Minibinder design against a streptococcal DUF5067 domain-containing protein

The target was a DUF5067 domain-containing protein from Streptococcus, possibly a single domain of it.

Target sequence: MTFKSKDGTYILEHASADFGYDKVKEVSDYQSNWTKEDYDKLTVGTQADLLKGTRLSDVVSNHSEASFSTHELTQTDEGDLTQKVSLSFYDYSPGSGKLKTVHLTFDYDKRENEYFLTDKSDE

Starting binder sequence: MLTIRVEKADGRLRFEPPAPNAIIEPRVEPDDEYITRYVRVRGQLWRVTVPKRGLVNEAIIELLQ

Computed backbone of the complex, before any changes:
């Protein structure tokens, strides 16, 4: 969460603008299907070796819906662009072998035109 | 530093203003697979296009001017 700052930086006020939106597809109450096995196969990259991380495209091929997702683009004062995607998956009635929550954060690499995993956590 | 953030949760799309003086234009007709918003900030015009279904990873944030 970005906190409001006035110290010579951009002031980000969270005036939530809920512009209305057609309801999410009623076909399913979305429910995560993550297993511990699938979670443990995820590889976390670092800024020094981002390509080590699992590709977002590989994750979404089997997990195409999430309970919460964000896309963030940041432009530095020098004009450089960075992008981040965060996904949260909840299983409201987890069965045996299933995780209750999975949280993933991906950083964009413009050379590969792809997002790579930089953080994972579960409960 | 300028940050444009889009979040999707609970059937809703939320845009956070990147600056106090940013202008987010009113919603236009939405009968498409996408929701589009224009953000004016720091003399720049950005177009944010977000799919109505699925994840925001297919969102497109473009500098137009």
């Amino acid at each position: 969460m970005t906190f409001k700052s006035k110290d010579g930086t951009y002031i980000l006020e969270h005036a939530s603008a809920d512009f209305g939106y057609d309801k999410v597809k009623e076909v399913s109450d979305y429910q995560s299907n993550w297993t511990k096995e699938d979670y443990d196969k995820l590889t976390v990259g670092t800024q020094a070796d981002l390509l080590k991380g699992t590709r977002l495209s590989d994750v979404v091929s089997n997990h195409s819906e999430a309970s919460f997702s964000t896309h963030e683009l940041t432009q530095t004062d020098e004009g450089d662009l960075t992008q981040k995607v965060s996904l949260s998956f909840y299983d409201y009635s987890p069965g045996s072998g299933k995780l209750k929550t999975v949280h993933l954060t991906f950083d964009y690499d413009k050379r590969e035109n792809e997002y790579f995993l930089t953080d994972k956590s579960d409960e | 530093m300028l940050t444009i953030r889009v979040e999707k949760a609970d059937g809703r799309l939320r845009f956070e203003p990147p600056a106090p003086n940013a202008i987010i234009e009113p919603r236009v007709e939405p009968d498409d697979e996408y929701i589009t918003r224009y953000v004016r900030v720091r003399g720049q015009l950005w177009r944010v296009t977000v799919p109505k279904r699925g994840l925001v990873n297919e969102a497109i944030i473009e500098l137009l001017q």

All structures and binding effects described here were computed, and none was measured in a laboratory.

1. T3S/I61T gave a predicted loss against the starting design. In the binder's first strand, Thr3 had rested against target Glu72 and hydrogen-bonded to Thr74, while Ile61 in the fifth strand lay on target His71 and Leu73. The mutant could not be placed reliably on the target. Both replacements removed nonpolar bulk, which may have weakened the packing, but their effects could not be separated.

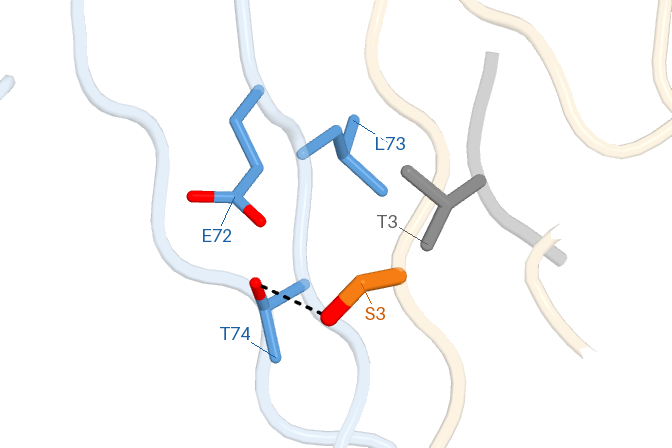
T3S beside target Glu72, Leu73 and Thr74, with the old side chain in gray, the new one in orange and target residues in blue. These views use one predicted model apiece and draw its polar contacts as dashes; the text goes by what most predictions agree on, which may be fewer bonds.

2. V6L also produced a predicted loss. Like valine, leucine at this first-strand position formed a backbone hydrogen bond with target His71, and it additionally packed against that residue. Binder Leu13 and Ile35 took over from Ile24 in touching target Phe19, while binder Leu55 left target Ser64 and Glu65. Valine branches close to the backbone and favors strands, so it may have suited this site better despite leucine's extra contact.

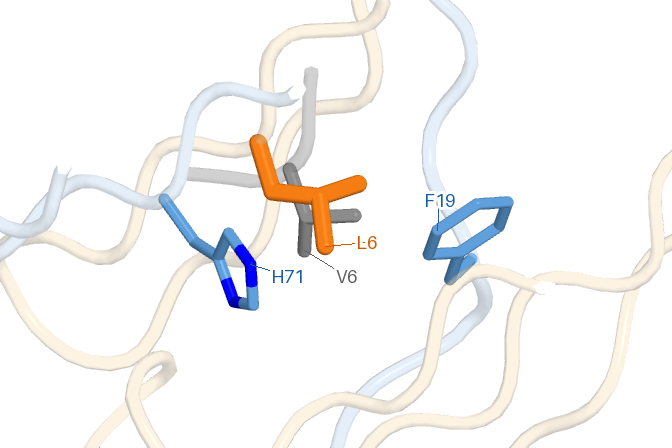
V6L, shown with target Phe19 and His71.

3. A9E/Q44L led to a large predicted loss. Binder Ala9, at the end of the first strand, had sat against target Phe68, and Gln44 in the fourth strand had only grazed target Gln75. No dependable binding pose emerged. A charged glutamate could fit poorly against an aromatic ring, and leucine cannot make glutamine's side-chain hydrogen bonds, so either replacement might have been responsible.

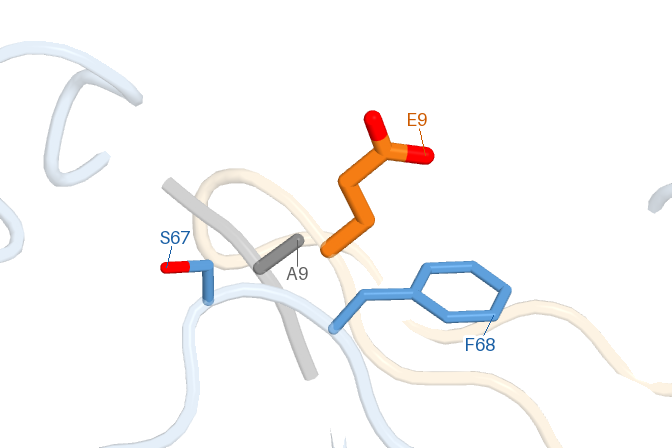
A9E next to target Ser67 and Phe68.

4. R37Q/K52E was a predicted loss, and the starting design remained the current lead. Binder Arg37 in the third strand and Lys52 in a loop had made only glancing contact with target Gly20 and Asp22, respectively. The mutant's position was uncertain. Removing two positive charges and adding a negative one near an aspartate may have been unfavorable, although such faint contacts offered little evidence.

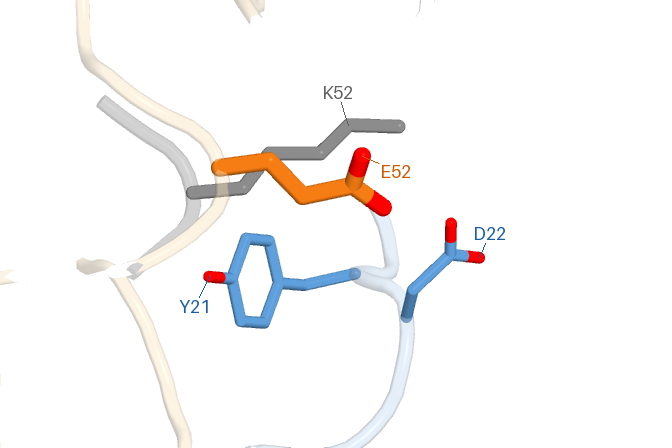
K52E near target Tyr21 and Asp22, with the mutant superimposed on the earlier design's pose.

5. P17V/N57D brought a predicted gain and became the current lead. Binder loop residue Pro17 had lacked a steady contact, whereas Val17 formed a backbone hydrogen bond with target Ala15, perhaps because valine has the backbone NH that proline lacks. In another loop, Asp57 kept asparagine's contact with target Leu56 but not with Val85. The pose shifted, and binder Ile24 left target Phe19. Binder Gly11 gained a backbone bond with target Tyr21, and binder Asp10 formed a salt bridge with target Lys23 while approaching the like-charged Glu26. Neither replacement was tested alone, and both were carried forward.

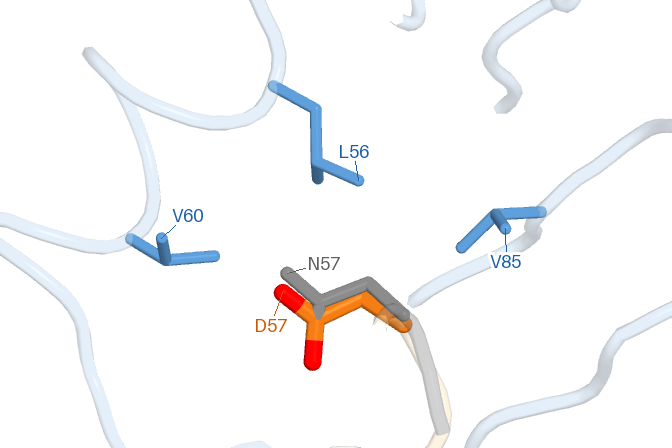
N57D, shown with target Leu56, Val60 and Val85.

6. A22I caused a large predicted loss. Alanine in this binder loop had just brushed target Ala15, and isoleucine reached Leu12 and Glu13 as well, though only faintly. Binder Leu13 and Ile35 gained contact with target Phe19, but three binder contacts disappeared: Asp10 with target Lys23, Leu13 with Tyr21 and Arg14 with Asp18. The bulkier side chain may have disturbed the fit along this stretch without packing well itself.

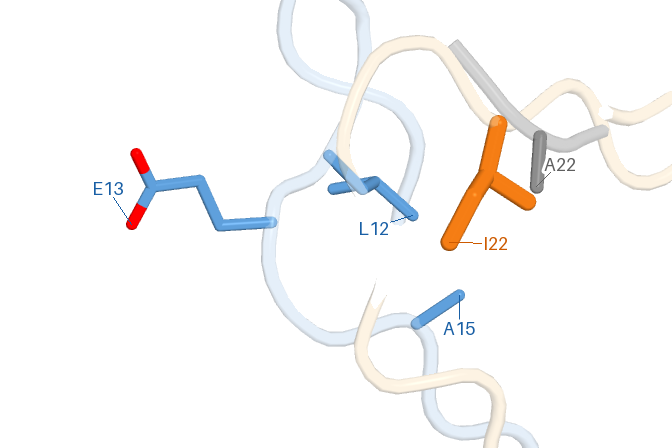
A22I beside target Leu12, Glu13 and Ala15.

7. V56Y left predicted binding essentially unchanged and was not kept. In the current lead, binder loop residue Val56 touched target Ser69 and bonded to it through the backbone. Tyrosine instead lay against target Val60, Ser64 and Leu87. Binder Arg5, Leu55 and Glu58 picked up target Thr70, Ser67 and His71, respectively, while binder Asp10 lost both its salt bridge and its like-charge encounter. The loop apparently accommodated a ring by trading contacts of similar worth.

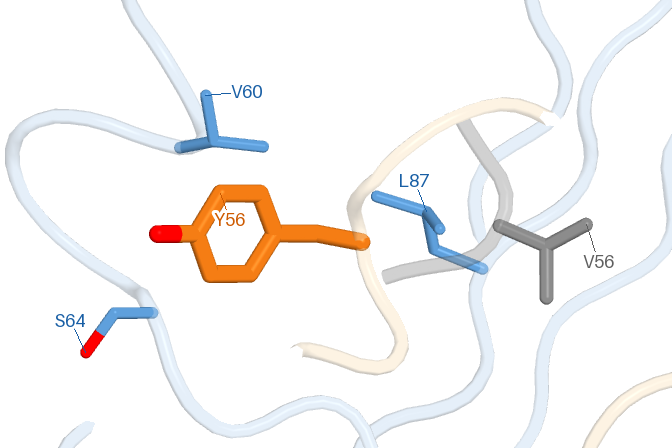
V56Y with target Val60, Ser64 and Leu87, the old binder superimposed on the new pose.

8. With M1L/K8E came a large predicted loss. At the binder's N-terminus, leucine retained methionine's contact with target Thr74 and backbone bond to Asp77, and added Thr76. In the first strand, Glu8 kept the backbone bond with target Ser69 and gained a hydrogen bond to Tyr21 and a salt bridge with Lys23. Binder Arg5 reached target Thr70, but Asp10 moved away from target Lys23, Glu26 and Val27. Glu8 may simply have displaced Asp10 as the lysine's partner, and the contacts did not explain so large a drop.

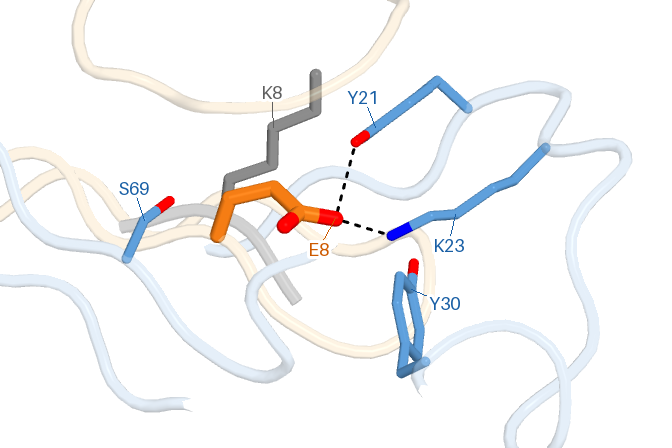
K8E among target Tyr21, Lys23, Tyr30 and Ser69.

9. M1N/A59Y resulted in a predicted loss. Binder Asn1 still touched target Thr74 but lacked the backbone bond to Asp77. In a binder loop, Tyr59 packed against target His71 as alanine had, but without alanine's backbone bond to it. Binder Arg5 again gained target Thr70. The two missing hydrogen bonds were a plausible cause, with each replacement's share unknown.

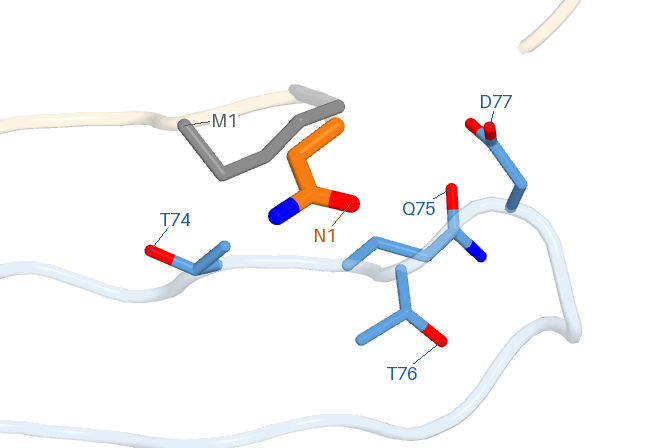
M1N alongside target Thr74, Gln75, Thr76 and Asp77.

10. F15Y produced a large predicted loss. Phe15, in the binder's second strand, had formed a backbone bond with target Ala17 and packed against Phe19. With tyrosine, no trustworthy pose was found. The only addition was a hydroxyl, which suggested that the site had little room for extra length or no partner for a polar group.

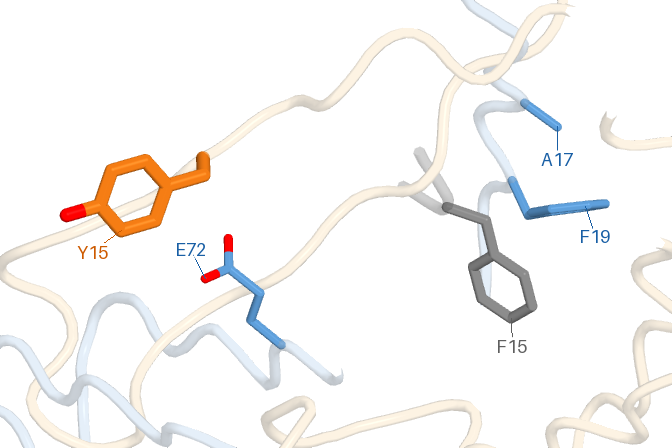
F15Y with target Ala17, Phe19 and Glu72, the mutant overlaid on the earlier design's pose.

11. F15I yielded a predicted gain and joined P17V/N57D in the current lead. Isoleucine preserved both the backbone bond with target Ala17 and the packing against Phe19. Binder Leu13 now also touched target Phe19, while binder Leu55 and Val56 reached target Ser67 and Ser64, respectively. Taken with the tyrosine result, this suggested that a compact, nonpolar, strand-favoring side chain fitted better than a ring.

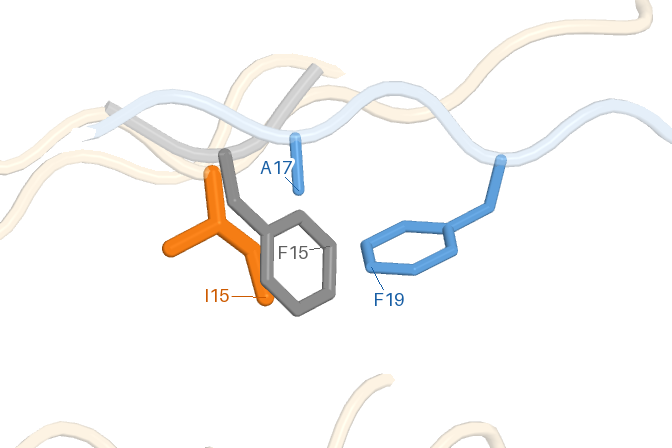
F15I next to target Ala17 and Phe19.

12. E7T/W46L showed a large predicted loss. Binder Glu7 in the first strand had stretched across target Phe68 and Thr70, and Trp46 in the fourth had covered target Leu73 and Gln75. The mutant had no well-defined placement. Both new side chains were smaller and probably covered less of the target's strand, but the pair did not reveal which mattered more.

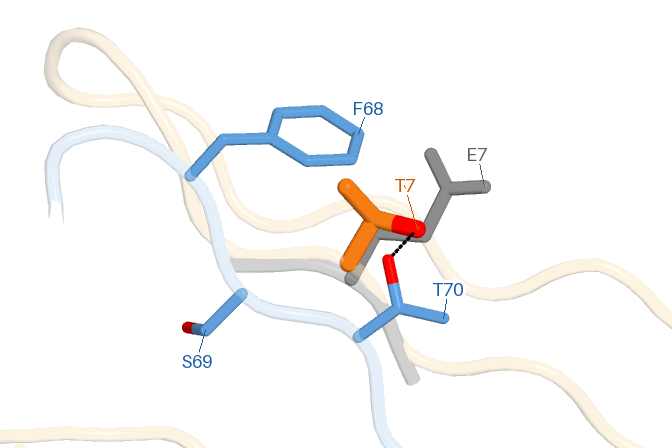
E7T, shown with target Phe68, Ser69 and Thr70.

13. P26V made no appreciable difference to predicted binding and was not carried forward. Neither proline nor valine at this binder loop position touched the target consistently, which probably explained the tolerance. A backbone bond between binder Asn21 and target Leu12 disappeared at no evident cost.

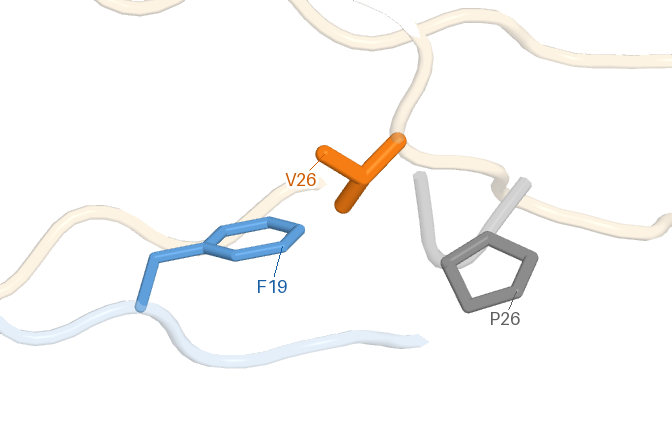
P26V and target Phe19, with the old binder overlaid on the new pose.

14. R14K/R37L gave a large predicted loss. Arg14 in the binder's second strand had formed a salt bridge with target Asp18, whereas lysine only skimmed Ser16, Ala17 and Asp18. In the third strand, Leu37 touched target Phe19 as arginine had. The pose shifted, separating binder Ile15 from target Phe19 and binder Leu55 from target Ser67 and Ser69. Lysine may have lacked the reach and forked tip needed to hold the aspartate, though R37L could also have contributed.

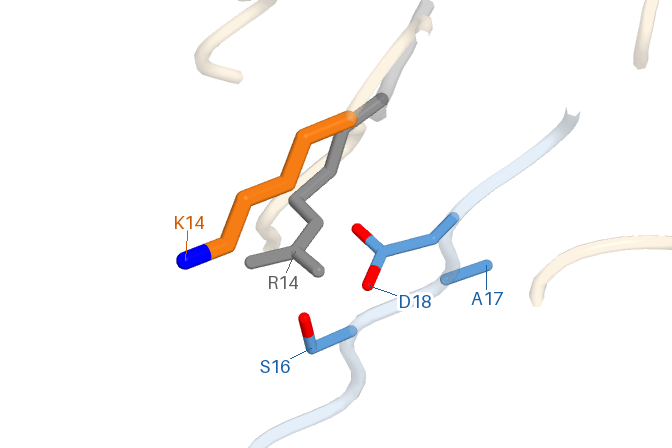
R14K beside target Ser16, Ala17 and Asp18.

15. For V6P/P18S, the result was a large predicted loss. Binder Pro6 packed against target His71 and retained a backbone bond with it, and Ser18 in a loop grazed target Glu13 and His14 just as proline had. Binder Leu55 lost target Ser67 and Ser69, while binder Val56 moved from target Val60 to Ser69, Thr70 and His71. Proline cannot donate a backbone hydrogen bond and, like leucine, may have suited the first strand less well than valine. The effect of P18S was not isolated.

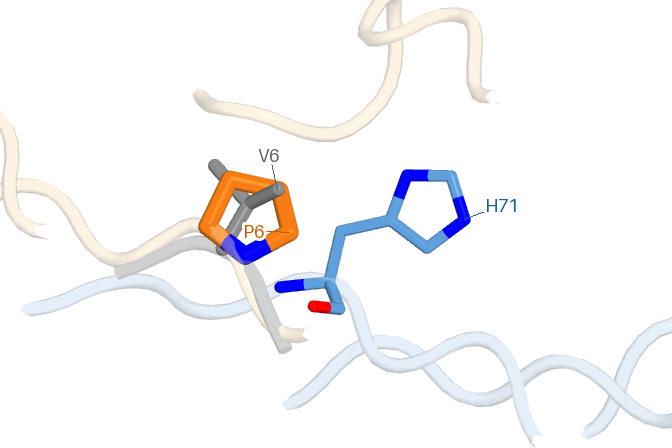
V6P against target His71.

16. L55R delivered a predicted gain and became the current lead. Leucine in this binder loop had touched target Ala66 and Ser67, with a backbone bond to Ser69. Arginine instead packed against Val60 in a target helix. Binder Val56 left target Val60, Ser64 and Leu87 for Ser69 and Thr70, and binder Thr3 gained a hydrogen bond to target Thr74. No salt bridge appeared for Arg55, so the benefit may have come from its long, flexible side chain letting the loop settle differently.

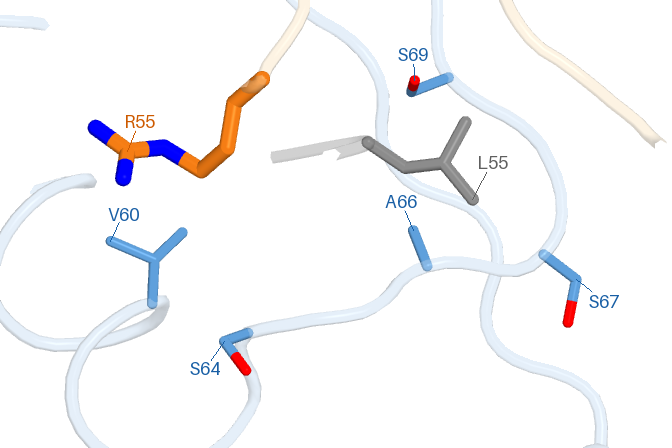
L55R with target Val60, Ser64, Ala66, Ser67 and Ser69.

The best design overall was mutant 16, which carried F15I/P17V/L55R/N57D. It showed a large predicted gain over the starting design, with a confidently modelled interface.

Final binder sequence: MLTIRVEKADGRLRIEVPAPNAIIEPRVEPDDEYITRYVRVRGQLWRVTVPKRGRVDEAIIELLQ

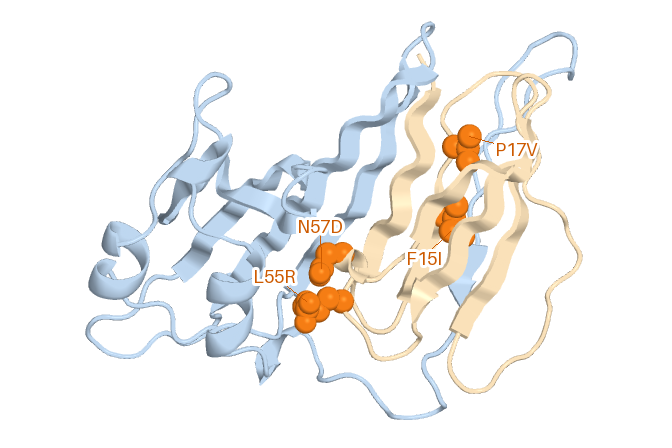
The whole final complex, with the target in pale blue, the binder in pale orange and side chains that differ from the start as orange spheres.

The predictions favored a binder that paired its first strand with the target's, through backbone bonds from binder Leu2, Ile4, Val6 and Lys8 to target Gln75, Leu73, His71 and Ser69. Strand-favoring valine did best at position 6. Around this pairing, the best design kept Thr3 for a hydrogen bond to target Thr74, Arg5 for a salt bridge with target Glu72, and the long Glu7 and small Ala9 against target Phe68. Bulky, hydrophobic Trp46 and Ile61 covered target Leu73.

Near target Phe19, the predictions preferred nonpolar aliphatic side chains. Binder Leu13 and Ile35 made the final contacts, and isoleucine did best at position 15, although it was no longer a main contact in the final model. Binder Arg53 supplied a positive charge for target Asp22. In the same loop, long Arg55 lay on target Val60, Val56 on target Ser69 to His71, and Asp57 on target Leu56 and Tyr115. Val17 and Asp57 were supported only as a pair.

The clearest changes to avoid, according to the predictions, were leucine at binder position 6, tyrosine at 15 and the added bulk of isoleucine at 22. Paired replacements also argued, less specifically, against shrinking the side chains that covered the target's strand, putting proline in the first strand, or removing the binder's arginines and lysines near target Asp18 to Asp22.